# Practice questions on a nanobody against the phage associated protein from Neisseriaceae

Target, phage associated protein: MSGLIRVYVVQSLNSGDFLCPYEGDVGFTPYLYRAGFFYNYEEAVETALEEIGQNFHVFGFWADQDKQVN
Starting nanobody, numbered in sequence from its first residue: QVQLVESGGGLVQAGGSLRLSCAASGFIFIDIAMGWYRQAPGKEREFVAAIEWSGGSTYYADSVKGRFTISRDNAKNTVYLQMNSLKPEDTAVYYCAVTSLFRIGSVKSALYWGQGTQVTVSS

The predicted pose of the binder on its target:
Amino acid sequence: MSGLIRVYVVQSLNSGDFLCPYEGDVGFTPYLYRAGFFYNYEEAVETALEEIGQNFHVFGFWADQDKQVN
Amino acid sequence: QVQLVESGGGLVQAGGSLRLSCAASGFIFIDIAMGWYRQAPGKEREFVAAIEWSGGSTYYADSVKGRFTISRDNAKNTVYLQMNSLKPEDTAVYYCAVTSLFRIGSVKSALYWGQGTQVTVSS
């Protein structure tokens, strides 16, 4: 059984959309389940400031780190 | 804990080839990429190539496109960098990294680093 890791999701409060990965960069999606994970808070905040500006929220969650996707 | 063990570095003549390997253990697998960065003496660490662990999309710095190929072997939890048509300007310490999928190529998105392996290309 694997441990949990802390992940972060960013939501724009301008649009309600979430940041997601897009071709190695940052995109937006209206769907929470498609939101991408940041693995440290500072990166999430810095990316949010760059992509959205000041009107955003960062949500922290625990996720299962040991699952392998094949 | 994710651990990254690099191998395959060395000395090679210009025009030659090397294959770098990076074996990962303690695997984290939630929307990550693995990739390679390099740092030449007196220069900042720069992006070389990355592959998304899921889906397999690849990304390359402009300076290596057409010459380097990143790949992975799921059964061995290993990422490879095939370096062809090597030039003296490719000389650097090459670092394996695990990164988020955001801003691939950013040093700040890197979660874990290997120890580095020296690649030296002589003319």

All structures and binding outcomes below are computed predictions; none has been measured in an experiment.

1. How does the S100E + R103I candidate, with both changes in the binder's CDR3, compare with the starting design in its affinity for the target? It is predicted to fall short, so the starting design stays in place. There, S100 packs against the target's Y39 and hydrogen-bonds to its E43, while R103 forms a salt bridge with E50, a hydrogen bond to T47 and a backbone pairing with G24. The model gives no trustworthy placement for E100 or I103, so their new contacts cannot be read. A likely reason is charge: the pair puts an acid near the target's acidic E43 and removes a positive charge that faced E50. The two changes came together, so neither can be blamed alone.

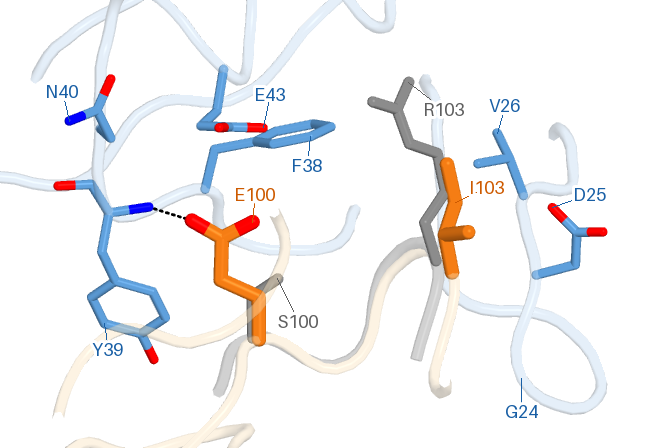
Close-up of S100E and R103I near the target's G24, D25, V26, F38, Y39, N40 and E43, with old side chains in gray, new ones in orange and target residues in blue. The close-ups each come from a single predicted structure, whose polar contacts are dashed; some don't hold up in repeat predictions, and the text doesn't count them.

2. Does the S109Y candidate, changed late in CDR3, bind the target less well than the best design so far? No, it is predicted to bind better, and Y109 is carried forward. The old S109 only grazes the target's E43. Y109 packs against both E43 and E46 and hydrogen-bonds to E46. Nearby, the binder's R103 now also packs on E43, though it gives up its backbone hydrogen bond with G24. The gain probably reflects tyrosine's larger surface and its hydroxyl group, which together offer these acidic residues more than a small serine can.

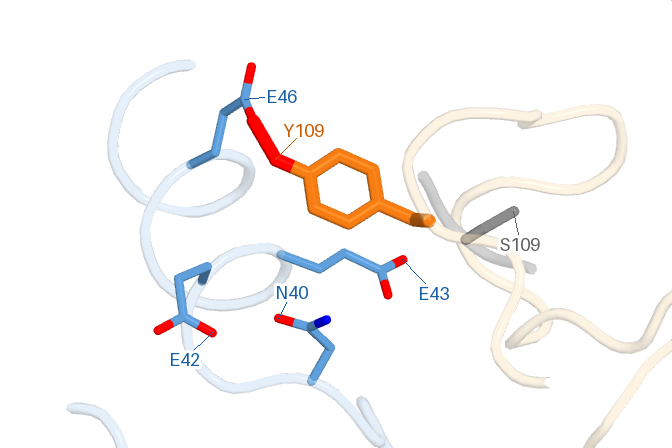
Close-up of S109Y with the target's N40, E42, E43 and E46.

3. If we make D31E in CDR1, do we lose affinity? No, affinity is predicted to be about the same, and D31 stays for now. Before and after the change, the residue's contact is a hydrogen bond from its own backbone to the target's Y39. Glutamate keeps the negative charge and adds only a little length, so it is unsurprising that a contact made by the backbone survives the swap.

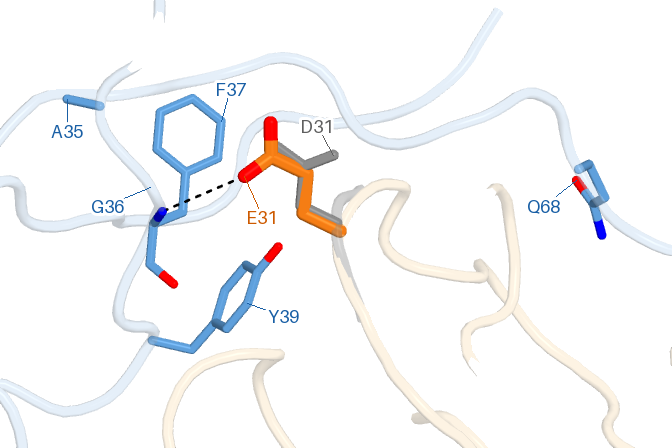
Close-up of D31E with the target's A35, G36, F37, Y39 and Q68.

4. For the Y59Q + I104V candidate, which joins a CDR2 change to a CDR3 change, what is the direction of any change in binding to the target? There is no clear direction: the prediction is about level with the best design so far, and neither change is kept. In that design, Y59 packs on the target's E23 and G24 and its side chain hydrogen-bonds to the backbone of G24, while I104 packs on G24. Q59 merely brushes G24, and V104 has no steady contact at all. The lost contacts would suggest a weaker binder, so they do not explain the tie. Nor can the pair show whether one change offsets the other.

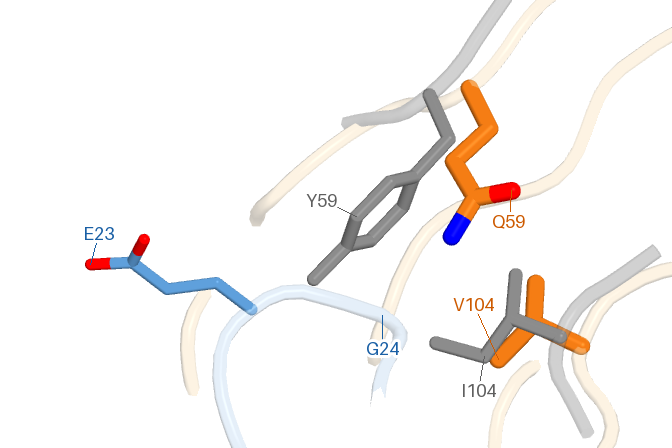
Close-up of Y59Q and I104V with the target's E23 and G24.

5. How does the I104L candidate compare with the best design so far in its affinity for the target? It is predicted to fall short, and I104 remains. This is puzzling from the contacts alone: L104 still packs on the target's G24, and a backbone hydrogen bond between the two residues appears as well. Leucine and isoleucine are equally greasy and have the same number of atoms, but they branch at different points. Side-chain shape may therefore matter here, though the listed contacts do not show how.

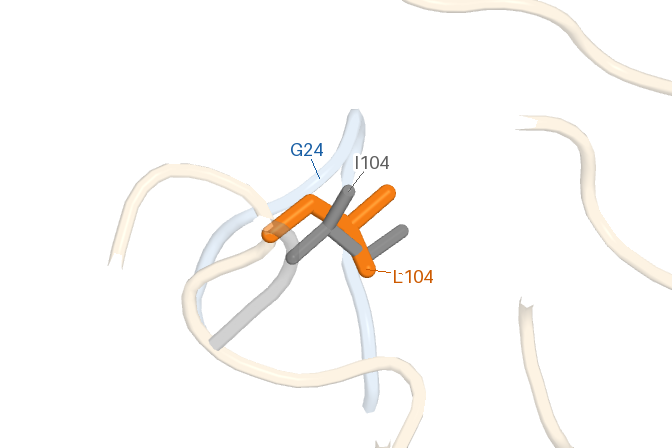
Close-up of I104L with the target's G24.

6. Does the F27S candidate, changed at the start of CDR1, bind the target less well than the best design so far? No, it is predicted to bind about equally well, and F27 is retained. F27 packs on the target's Q65 and Q68, whereas S27 has only a faint touch on Q65. Swapping a large aromatic ring for a small polar group costs contact but no clear predicted affinity. One inference is that packing against these two polar glutamines contributes little.

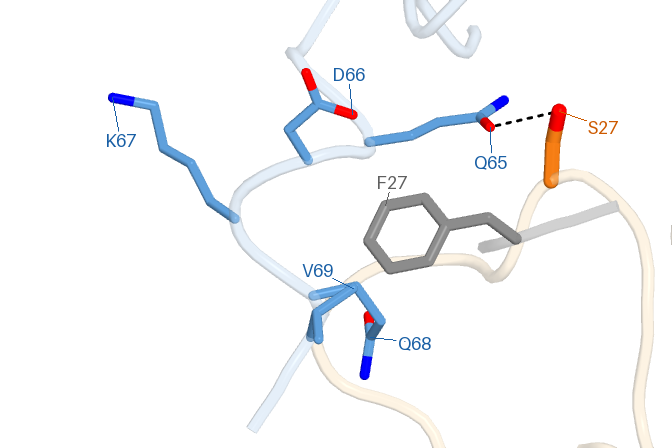
Close-up of F27S with the target's Q65, D66, K67, Q68 and V69.

7. If we make D31E + S100G, do we lose affinity? No, the prediction is that we gain it, and both changes are carried forward. E31 keeps the backbone hydrogen bond to the target's Y39 that D31 made. In CDR3, S100 had packed on Y39 and hydrogen-bonded to E43, but G100 hardly meets Y39. On paper that is a loss, so the contacts do not account for the improvement. D31E alone came out level earlier, which hints that S100G matters, either by itself or in combination. S100G has not been tried alone, so the credit stays shared.

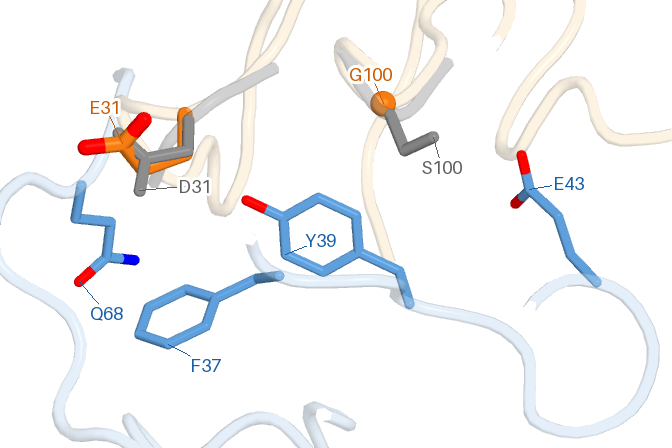
Close-up of D31E and S100G with the target's F37, Y39, E43 and Q68.

8. For the R103H candidate, what is the direction of any change in binding to the target? Upward: binding is predicted to improve, and H103 joins the design. R103 had salt bridges with the target's E43 and E50, packed on E43 and hydrogen-bonded to T47. H103 gives up the salt bridges but hydrogen-bonds to both E43 and T47 and packs on both. Elsewhere, the side chain of E31 gains a hydrogen bond to the backbone of F37, while Y109 loses its packing on N40 and E42. Histidine's smaller, polar ring may simply suit the space beside E43 and T47 better than a long, flexible arginine.

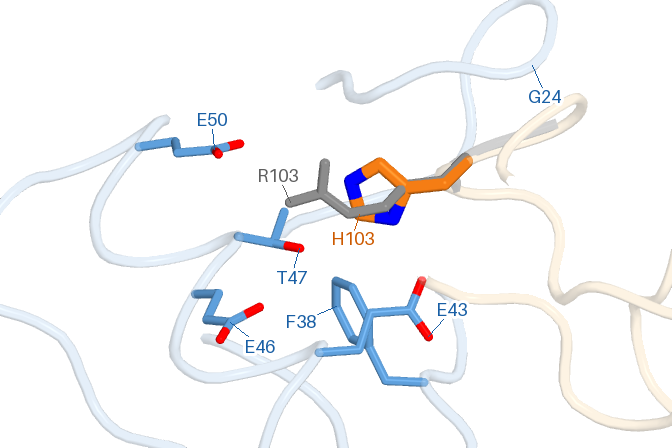
Close-up of R103H with the target's G24, F38, E43, E46, T47 and E50.

9. How does the E31I + F102L candidate, with one change in CDR1 and one in CDR3, compare with the best design so far in its affinity for the target? It is predicted to fall short, and both residues revert. I31 keeps the backbone hydrogen bond to the target's Y39, but it swaps the side-chain hydrogen bond to F37's backbone for packing on F37. F102 packs on L19, C20, P21, V26, G36, F37 and F38; L102 no longer packs on L19 or F37. A plausible reason is that leucine, smaller and without an aromatic ring, fills this largely nonpolar region less well. Still, the change at 31 may share the blame.

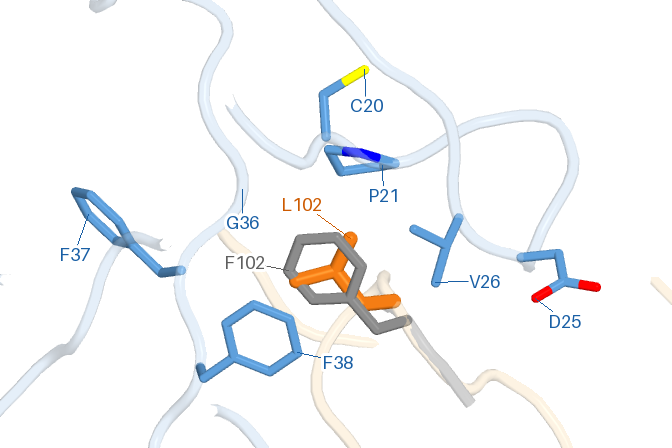
Close-up of F102L with the target's C20, P21, D25, V26, G36, F37 and F38.

10. Does the F29L candidate, changed in CDR1, bind the target less well than the best design so far? No, it is predicted to do just about as well, and F29 stays. Here the contacts grow: F29 scarcely reaches the target's Q65, while L29 packs on I5, Y39 and Q65, and the binder's F27 also settles against Q65. More contact brings no clear predicted gain, and the contacts do not say why. It is a useful reminder that counting neighbors is not the same as estimating affinity.

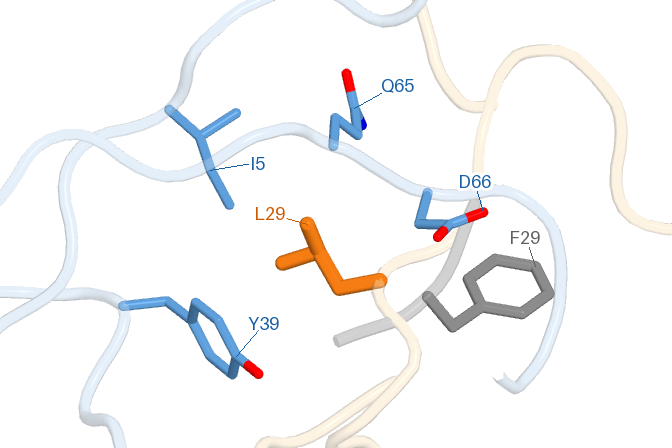
Close-up of F29L with the target's I5, Y39, Q65 and D66.

11. If we make L111S, near the end of CDR3, do we lose affinity? Yes, affinity is predicted to fall by a large margin, and L111 is kept. L111 packs on the target's Y39, but S111 barely reaches it. The whole modelled pose shifts too: E31 loses its hydrogen bond to the backbone of F37, and Y59 no longer packs on E23 and G24. Serine is small and polar, so it probably cannot replace the nonpolar surface that leucine offers to Y39.

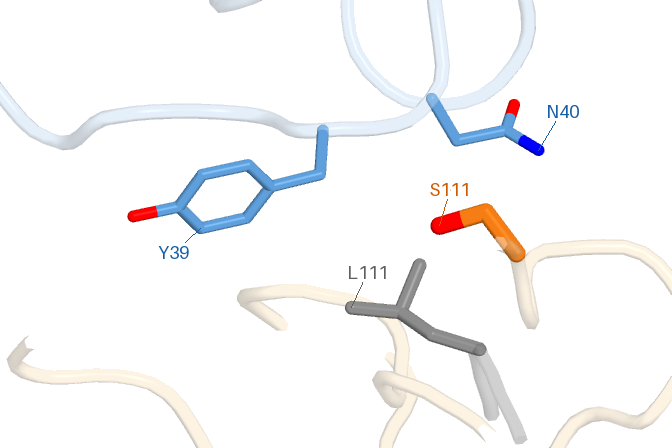
Close-up of L111S with the target's Y39 and N40.

12. For the L101F candidate, changed in CDR3, what is the direction of any change in binding to the target? Sharply downward: binding is predicted to be far worse, and L101 remains. The residue's own contact looks unharmed, since both leucine and phenylalanine pack on the target's P21. The losses lie elsewhere: Y59 stops packing on E23 and G24, and the backbone hydrogen bonding between I104 and G24 disappears. Perhaps the bulkier ring can be accommodated only by disturbing its neighbors.

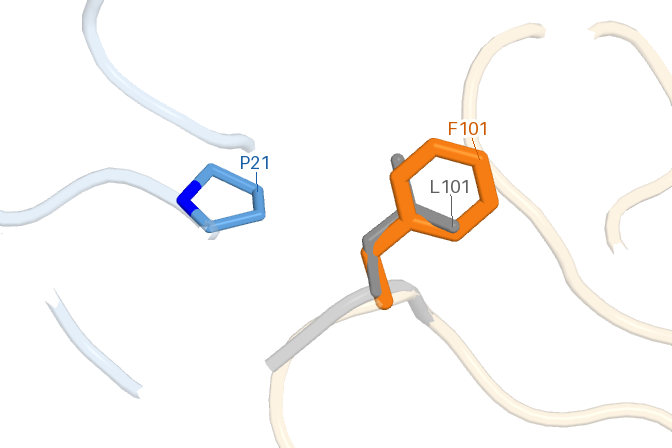
Close-up of L101F with the target's P21.

13. How does the I30V candidate, changed in CDR1, compare with the best design so far in its affinity for the target? The two are predicted to be closely matched, and I30 is left in place. I30 packs on the target's I5, F37, Q65 and Q68, while V30 packs on D66 instead. E31 also loses its side-chain hydrogen bond to the backbone of F37. Valine is nonpolar like isoleucine but slightly smaller, and that similarity may be enough here, although the changed contacts do not by themselves explain the tie.

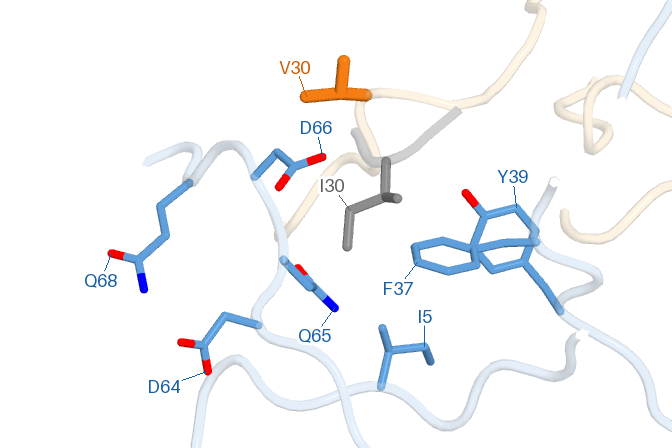
Close-up of I30V with the target's I5, F37, Y39, D64, Q65, D66 and Q68.

14. Does the I30L candidate bind the target less well than the best design so far? No, the prediction is again about level, and I30 stays. L30 keeps its packing on the target's I5, Q65 and Q68 and trades F37 for Y39. As with valine, E31's hydrogen bond to the backbone of F37 is lost without a clear predicted penalty. The simplest inference is that position 30 accepts nonpolar side chains of slightly different shapes.

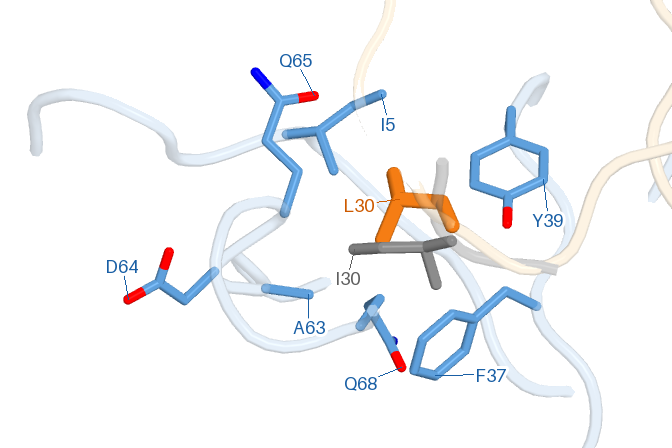
Close-up of I30L with the target's I5, F37, Y39, A63, D64, Q65 and Q68.

15. If we make I104S in CDR3, do we lose affinity? Yes, a large loss is predicted, and I104 is kept. I104 packs on the target's G24 and pairs with it through backbone hydrogen bonding; S104 has no steady contact with the target. The modelled pose shifts, and Y59 loses its packing on E23. Losing contact cannot be the whole story, because V104 also lacked a steady contact in a candidate that came out level. Serine's polarity is a likelier culprit, as valine is still nonpolar.

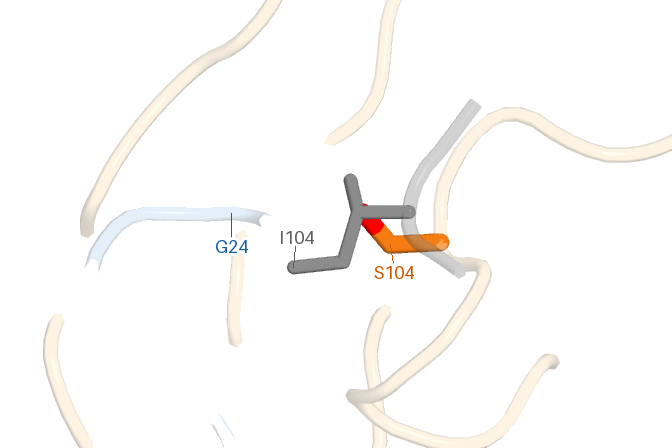
Close-up of I104S with the target's G24.

16. For the F27M candidate, changed in CDR1, what is the direction of any change in binding to the target? No clear change is predicted, and F27 stays. F27 just touches the target's Q65 in the best design so far, whereas M27 packs on both Q65 and Q68. The added contact earns nothing clear, just as its reduction with serine cost nothing clear, so this position probably has little influence on binding.

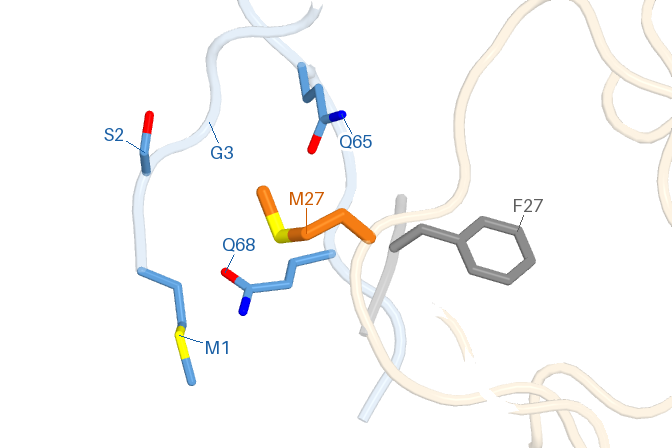
Close-up of F27M with the target's M1, S2, G3, Q65 and Q68.

The best design overall is the one that entered the last comparison. It carries D31E, S100G, R103H and S109Y, and is predicted to bind far better than the starting design.

Best design: QVQLVESGGGLVQAGGSLRLSCAASGFIFIEIAMGWYRQAPGKEREFVAAIEWSGGSTYYADSVKGRFTISRDNAKNTVYLQMNSLKPEDTAVYYCAVTGLFHIGSVKYALYWGQGTQVTVSS

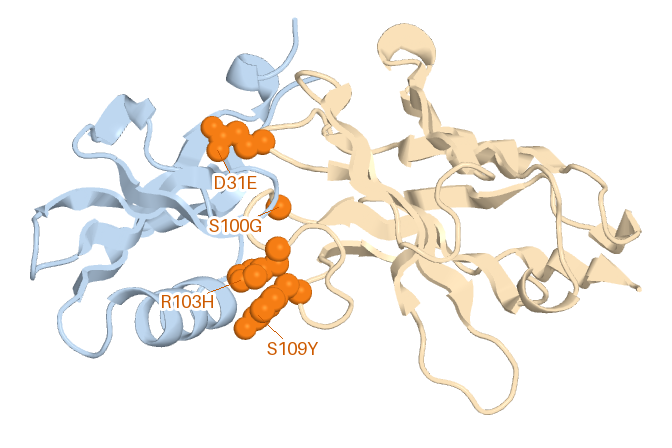
The whole final complex, with the target in pale blue, the binder in pale orange and the side chains that differ from the start shown as orange spheres.

What, then, does this target want from a binder? The predictions favor a CDR3 with a nonpolar core. F102 sits among the target's L19, C20, P21, V26, F37 and F38, and a large aromatic side chain appears to suit it; leucine did worse there, though only alongside E31I. L111 should stay nonpolar to pack on Y39, and L101 should stay leucine beside P21, since phenylalanine was far worse. At 104, isoleucine is the safest choice: serine was far worse and leucine worse, while valine was level only in company with Y59Q.

Around that core, the target presents acidic E43 and E46. The predictions favor side chains that can hydrogen-bond there: tyrosine at 109, and histidine rather than arginine at 103. K108 forms a salt bridge with E46 in the final model, which fits the same charge logic, but it was never varied. Glycine at 100 belongs to a winning pair, so a small residue there is a reasonable but unproven preference.

CDR1 looks more forgiving. Positions 27 and 29 tolerated the changes tried, position 30 accepted other nonpolar residues, and aspartate and glutamate were level at 31 when swapped alone.

The things to avoid are a polar residue at 104 or 111, extra bulk at 101 and, more tentatively, a new negative charge at 100 near E43. Contacts are a guide rather than a verdict: several candidates gained or lost them with no clear change in predicted affinity.